Reshaping a nanobody against a Desulfobacter sulfur relay protein

A tryptophan on one of the target's helices was the landmark of this site, a broad aromatic ring among many charged side chains. The target was a TusE/DsrC/DsvC family sulfur relay protein from Desulfobacter, possibly a single domain of it. All structures and binding outcomes here were computed, not measured.

Target: MATLEFNGKTFEIDEDGFLLDYNMYNEEWVKYVQTQEGIDEMTDEHWKLVEVLQDYYEKNGIAPMVRVLSKLTKFKLKHIYELFPSGPGKGACKMAGLPKPTGCV

Starting nanobody: QVQLQESGGGLVQSGGSLRLSCAASRNILSFSSMGWYRQAPGNQRELVASIRRSGAIIYVDSVKGRFTISRDIAENTVYLQMNSLNPEDTAVYYCKGMDILRDELYEYWGKGTQVTVSS

Predicted complex (target, then binder):
């Protein structure tokens, strides 16, 4: 367990930089990950990915597999990487405040 | 059939306030999230504020401290209180609801309400 401070907010993170407590998700967390990903502007497609991941996680307790995420959003994996350069796990799931995905990242 | 209807837009002087309402045709807790988006001429539509079913709220930096999203579950209505308005807030404001049902993503949009802030 480690801590991160960004813009006056403190976050508890795991060794890979994932948020430990989903309930700590907020706009400053989004801005931190946005900066790490090099995303200039959050677009509707970025928010769609984040919110789909959050909906799935809230209903199922785990992140969706990439194939499921792609089906739900209708985004091909290549497009997900265009939106989040670190990919669906280290980029999109992290921004969504999800814990580190188990098994498939 | 899900319907979202915005109201409360209009013309207001810089520094003024407006309160937008989004009346939903079904229980607002049936959506995983609801939010407000806006689109100014020549710009892409952008998030303004969102509220998850749990009550967790996100504001974008440009409105934080000036806008407040809230909801009245009994009235199936989501609100956006907009204070300290400036001309850059001029846009059409849209209400959005989202849910995943039977492996399908459903996004519901209102028709929008115009907000015009004069200098």
């Amino acid at each position: 367990m480690a801590t991160l401070e960004f813009n006056g907010k403190t976050f508890e993170i795991d060794e890979d930089g994932f948020l430990l407590d989903y309930n700590m998700y907020n706009e400053e967390w989004v801005k931190y990950v946005q900066t790490q990903e090099g995303i200039d502007e959050m677009t509707d497609e970025h928010w769609k990915l984040v919110e789909v991941l959050q909906d799935y996680y809230e209903k199922n307790g785990i992140a969706p597999m990439v194939r499921v995420l792609s089906k739900l959003t209708k985004f091909k994996l290549k497009h997900i990487y265009e939106l989040f350069p670190s990919g669906p796990g280290k980029g999109a799931c992290k921004m969504a405040g999800l814990p580190k995905p188990t098994g498939c990242v | 059939q899900v319907q979202l209807q915005e109201s409360g837009g209009g013309l207001v002087q810089s520094g003024g306030s407006l309160r937008l309402s989004c009346a939903a045709s079904r229980n607002i807790l049936s959506f995983s999230s609801m939010g407000w988006y806006r689109q100014a001429p020549g710009n892409q539509r952008e998030l303004v504020a969102s509220i998850r079913r749990s009550g967790a709220i996100i504001y974008v930096d440009s409105v934080k401290g000036r806008f407040t999203i809230s909801r009245d579950i009994a009235e199936n209505t989501v609100y956006l209180q907009m204070n300290s308005l400036n001309p850059e807030d001029t846009a059409v404001y849209y209400c959005k609801g989202m849910d995943i049902l039977r492996d399908e993503l459903y996004e519901y949009w209102g028709k929008g309400t115009q907000v015009t802030v004069s200098s």

Numbering ran sequentially along each chain, not by an antibody scheme, making that tryptophan the target's W47. Every replacement was in the nanobody, and each mutant was compared with the parent sequence, the best design up to then.

1. The first mutant, I58->S + E104->Q, was probably a far worse binder. In CDR2, I58 had rested against the target's Y25, N26 and E27, while E104 in CDR3 only grazed target L72. No reliable complex emerged. Serine may have been too small to cover that patch, although the paired change blurred the cause.

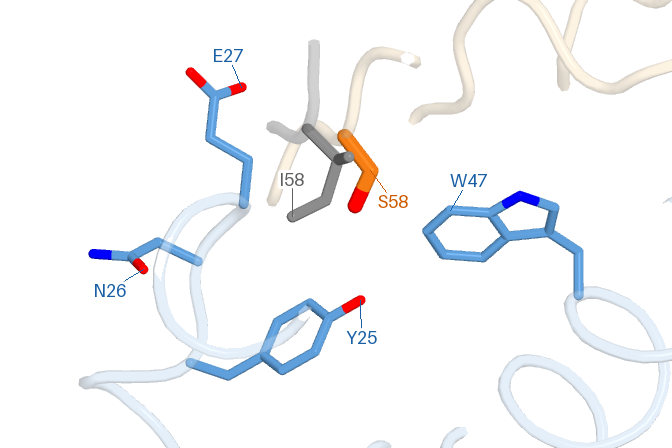
I58->S beside target Y25, N26, E27 and W47, with the old side chain gray, the new one orange and target residues blue. In every panel, a dashed line is a polar contact in that particular model; a bond that most other predictions lack is treated as absent in the text.

2. With M98->F + I100->L in place, predicted binding fell. Both sat in CDR3. F98 kept methionine's contacts with target E51 and V52 and reached D55, while L100 traded target V52 for Y56. The binder's E107 also stopped packing against target K48. Perhaps the new shapes seated the loop less well.

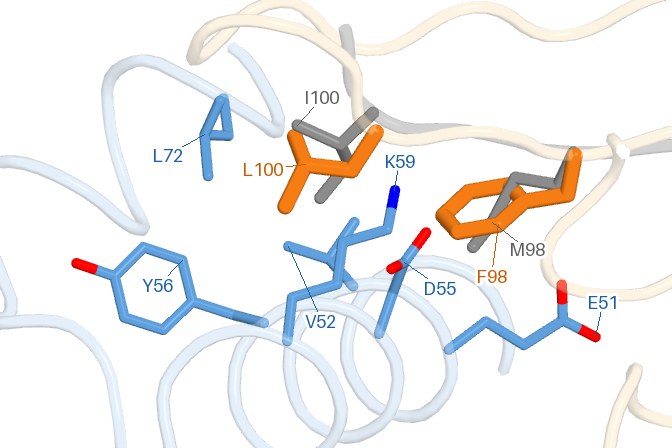
M98->F + I100->L near target E51, V52, D55 and Y56.

3. Once D99->L was made, binding was likely to be better, and this became the parent sequence. The CDR3 aspartate had formed a salt bridge with target K59 but lay close to the target's negative D55. Leucine made no lasting contact, and neighboring I100 lost its backbone hydrogen bond to D55 and its packing on target L72. Relief of charge repulsion presumably outweighed those losses.

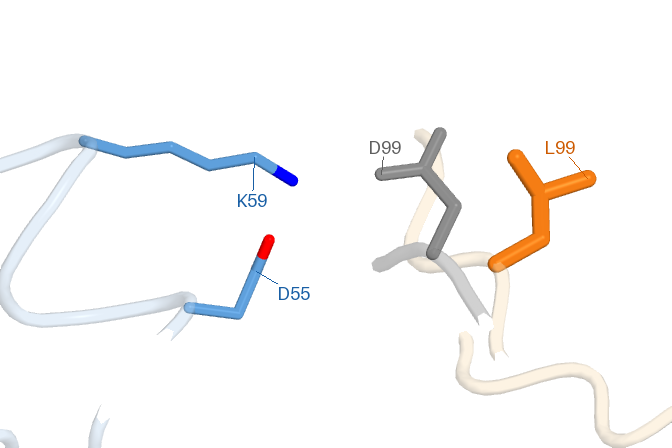
D99->L beside target D55 and K59.

4. For the S33->G mutant, predicted binding strength shrank sharply. This CDR1 serine had hydrogen-bonded to target E51, which the side-chainless glycine did not, and the binder's S32 lost its hydrogen bond to target D55. The small hydroxyl apparently helped anchor the loop.

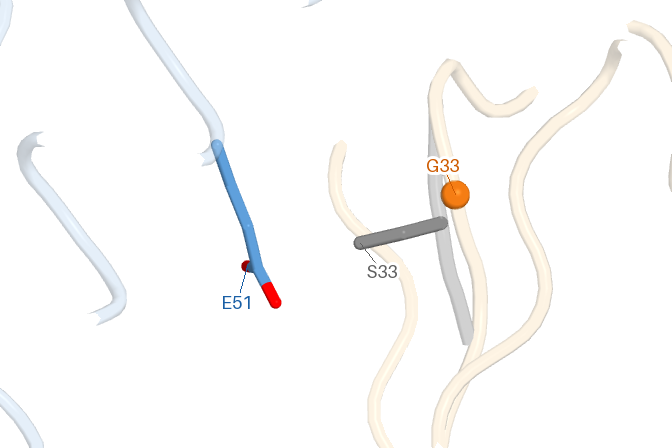
S33->G beside target E51.

5. The R52->M + M98->Y mutant bound far worse in the model, with no dependable placement. In CDR2, R52 had hydrogen-bonded to target Q54 and formed a salt bridge with target E58, a job unsuited to uncharged methionine. Tyrosine also added bulk where M98 had met target E51 and V52. Either could have been responsible.

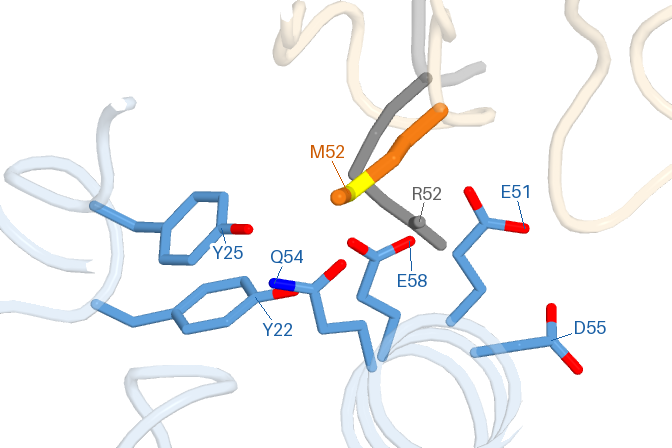
R52->M near target Q54, D55 and E58.

6. The I58->F + I100->L replacements reduced predicted affinity. F58 added target V30 to isoleucine's contacts, but L100 only brushed the target, losing the packing on V52 and D55 and the backbone hydrogen bond to K59. The bond from binder S33 to target E51 vanished too. Leucine at 100 had now featured in two weaker mutants, suggesting, without proving, a preference for isoleucine's branching.

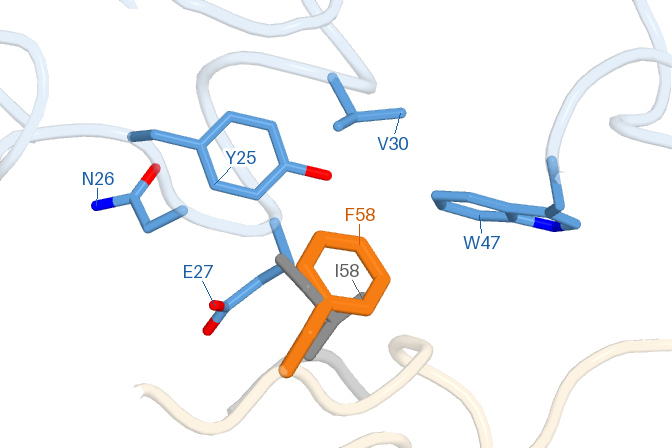
I58->F against target Y25, N26, E27, V30 and W47.

7. S33->N + S50->N probably made a much poorer binder, and no trustworthy complex was found. S33 had bonded to target E51, which S50 in CDR2 just skimmed. Asparagine can also donate hydrogen bonds, but the larger amides may have crowded that glutamate.

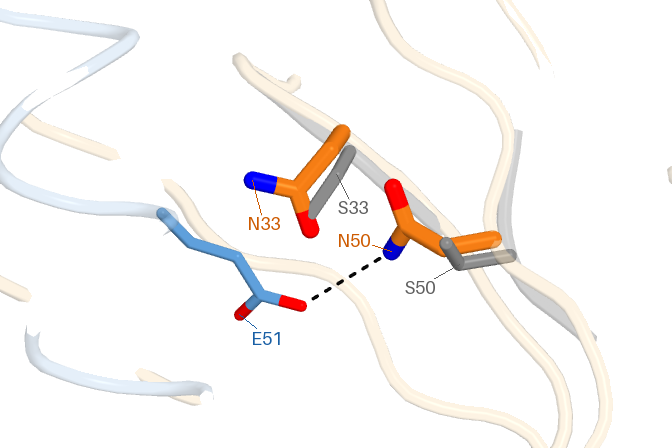
S33->N + S50->N around target E51.

8. With M98->L + L105->A in place, predicted binding rose greatly, giving a new parent sequence. L98 still lay against target E51 and V52. A105, also in CDR3, gave up leucine's packing on target K48 and V52 and formed a backbone-to-backbone hydrogen bond with target L72. Binder E104 gained a salt bridge to target K74 and framework W109 met target D44, while several polar links disappeared, including binder E107's salt bridge to K48. The smaller alanine may have let the loop settle closer, but neither replacement was tested alone.

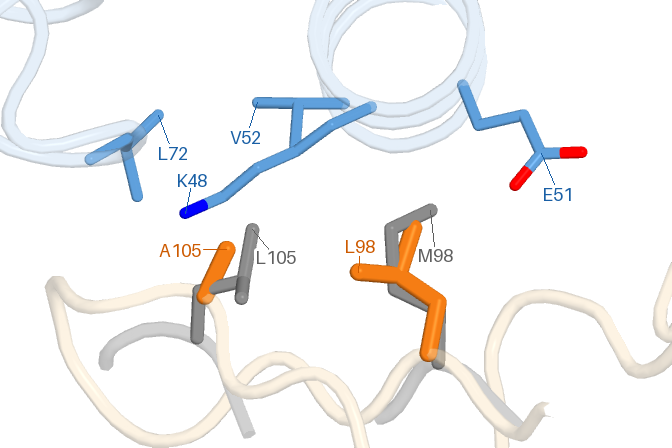
M98->L + L105->A near target K48, E51, V52 and L72.

9. When R52->M + R53->S was made, binding was expected to be far poorer, and the nanobody had no convincing position. These CDR2 arginines had formed salt bridges with target E58 and D55, respectively. Losing both probably left that acidic stretch without partners, even though it removed a positive charge from beside target K59.

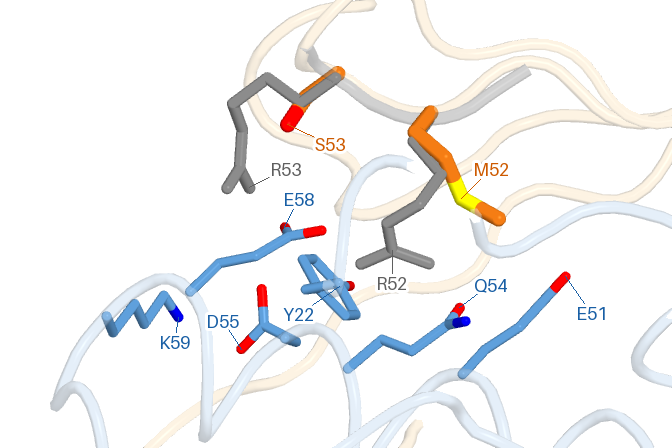
R52->M + R53->S laid onto the parent's pose, near target Q54, D55, E58 and K59.

10. For the S33->V + R52->A mutant, computed binding strength dropped steeply, again without a credible complex. Valine lacked the hydroxyl for target E51, and alanine had neither the reach nor the charge for target Q54 and E58. Their separate costs remained unknown.

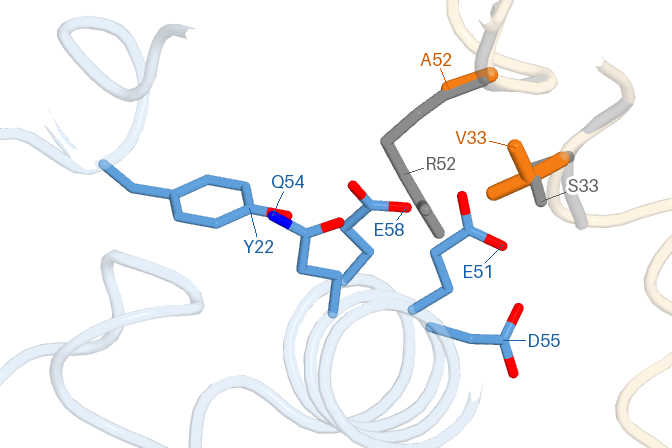
S33->V + R52->A laid onto the parent's pose, near target E51, Q54 and E58.

11. The I100->R mutant was predicted to bind far worse and could not be placed reliably. Isoleucine had nestled against target V52 and D55. A positive charge might seem attractive beside aspartate, but this spot seemingly called for compact hydrocarbon.

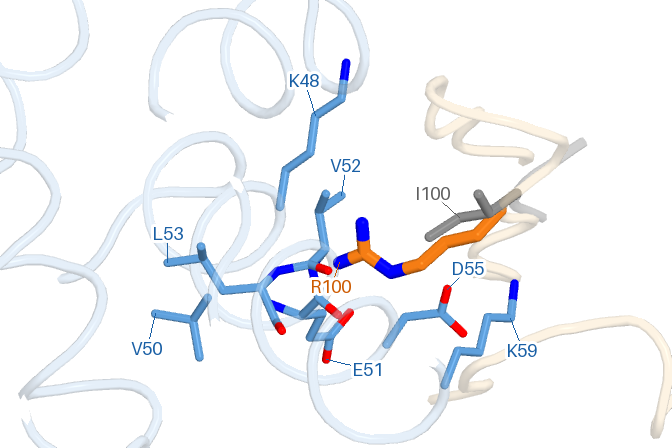
I100->R laid onto the parent's pose, near target E51, V52, D55 and K59.

12. The S33->E + D103->Q replacements greatly reduced predicted affinity, leaving the binding arrangement uncertain. Glutamate put a negative charge where serine had bonded to the target's acidic E51. Glutamine removed the charge behind a salt bridge from CDR3 to target K71. Both were plausible liabilities.

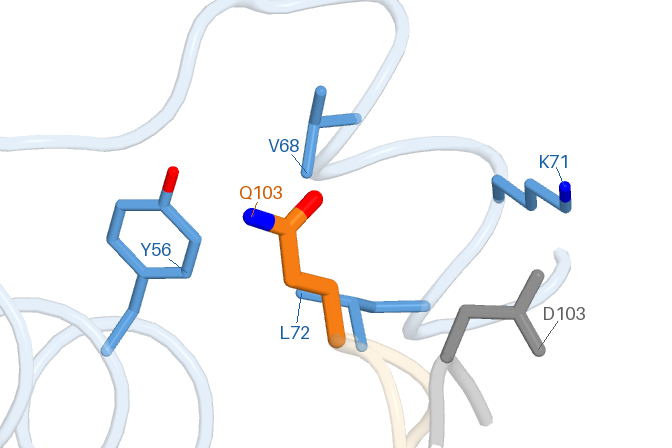
D103->Q laid onto the parent's pose, near target K71 and L72.

13. L98->Y was probably a far worse binder, with no well-defined complex. Leucine had fitted against target E51 and V52, and the rigid, hydroxyl-tipped ring may have been too large there. This single replacement echoed the earlier setbacks with aromatic rings at 98.

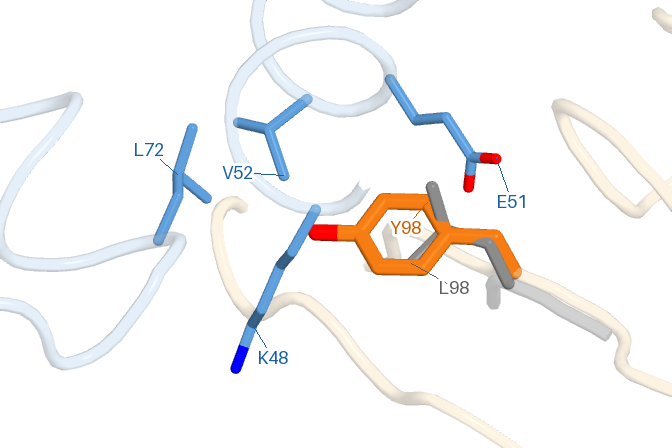
L98->Y near target K48, E51, V52 and L72.

14. With E107->W in place, modelled binding fell sharply. The CDR3 glutamate had leaned on target K48, and tryptophan kept that contact while adding target W47. The contacts alone did not explain the decline, although losing a negative charge near the lysine might have mattered.

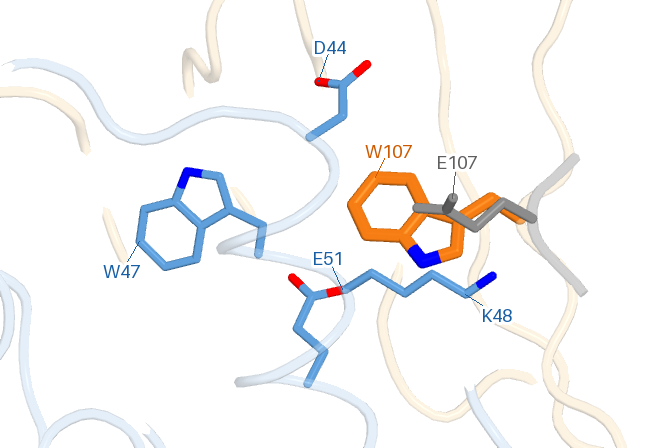
E107->W near target D44, W47, K48 and E51.

15. After Y59->A + K96->R, binding was likely to be comparable, and the parent sequence stayed. Position 59 in CDR2 hardly touched target E27 with either side chain. At the base of CDR3, arginine preserved lysine's salt bridge to target E51, though binder L98 slipped off target V52. Either positive side chain seemed adequate.

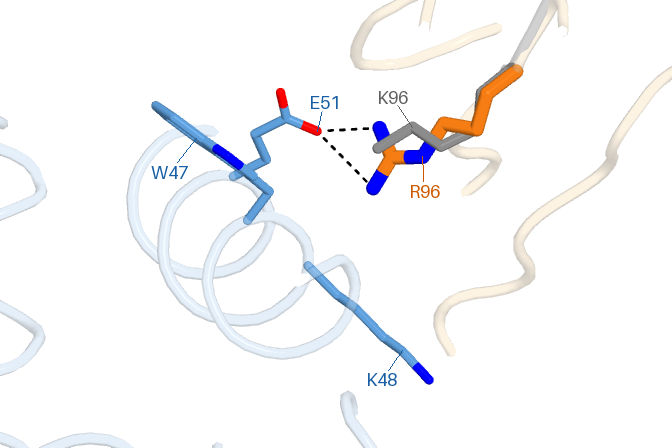
K96->R near target W47, K48 and E51.

16. For the I100->Q mutant, predicted binding strength shrank severely, and no clear placement survived. Glutamine offered a polar amide where isoleucine had covered target V52 and D55. Because it was uncharged, arginine's earlier result probably reflected more than charge.

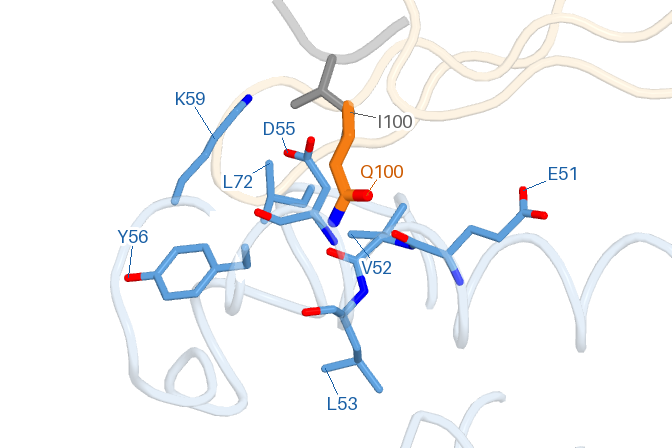
I100->Q laid onto the parent's pose, near target E51, V52, D55 and K59.

17. The I58->F + R102->V mutant bound better in the model and became the parent sequence. F58 retained target Y25, N26 and E27 and spread onto V30 and W47. In CDR3, R102 had made no steady contact, and valine merely grazed target L72. The wider aromatic coverage was a plausible benefit, this time with I100 intact, but removing the arginine may also have helped.

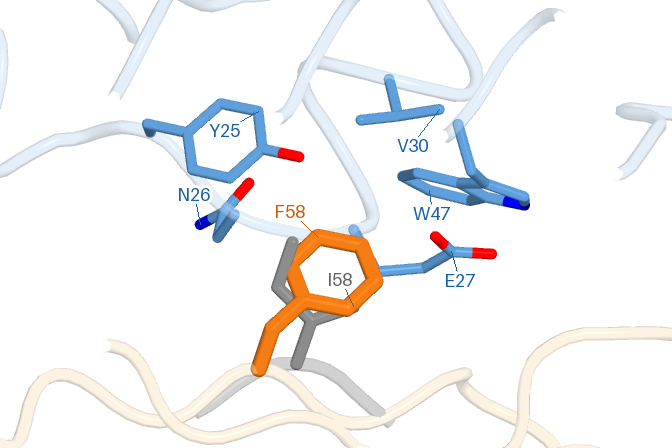
I58->F against target Y25, N26, E27, V30 and W47.

18. The E107->G replacement strongly reduced predicted affinity. Packing against target K48 was lost, and a new backbone hydrogen bond from binder A105 to that lysine did not compensate. With both a larger and a smaller neutral residue faring poorly, glutamate's charge seemed useful even without a steady salt bridge.

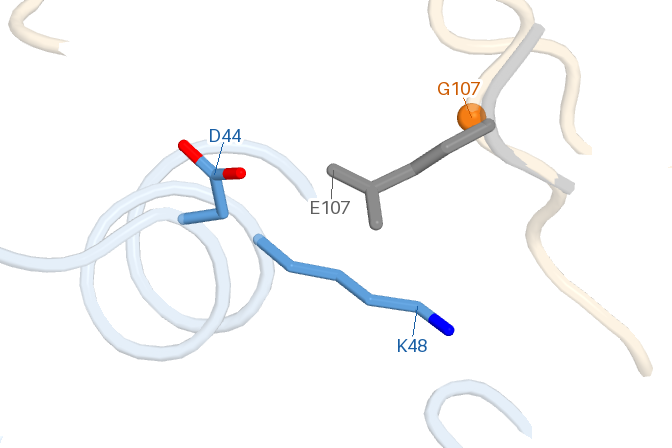
E107->G near target D44 and K48.

The best design overall was mutant 17, predicted to bind far better than the start, with a confidently modelled interface. It carried I58->F + M98->L + D99->L + R102->V + L105->A.

Final nanobody: QVQLQESGGGLVQSGGSLRLSCAASRNILSFSSMGWYRQAPGNQRELVASIRRSGAIFYVDSVKGRFTISRDIAENTVYLQMNSLNPEDTAVYYCKGLLILVDEAYEYWGKGTQVTVSS

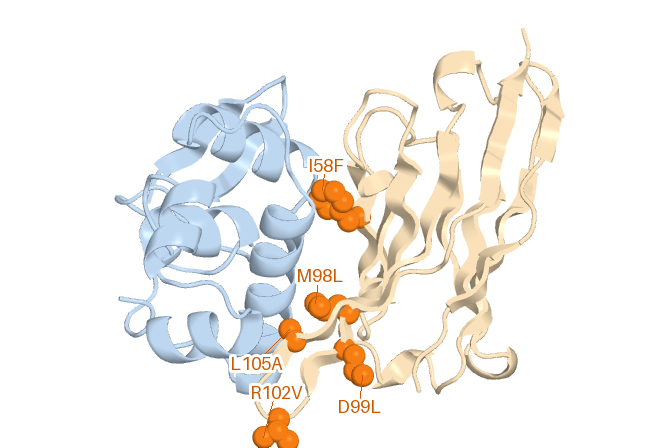
The final complex, with the target pale blue, the binder pale orange and side chains differing from the start as orange spheres.

What, then, did the target want? The predictions favored complementing its acidic helix face: a small hydroxyl at binder 33 and a positive side chain at 96 for target E51, and arginines at 52 and 53 for target E58 and D55, though those were only changed in pairs. They favored acidic residues at binder 103, 104 and 107 facing target K71, K74 and K48, with the clearest evidence at 107. Against target V52, they preferred aliphatic L98 and I100. Alanine at 105, bonding through its backbone to target L72, and phenylalanine at 58, covering the patch beside target W47, each belonged to a favorable pair. The things to avoid were a negative charge at binder 99, aromatic bulk at 98, long polar side chains at 100, and loss of the serine at 33 or the glutamate at 107.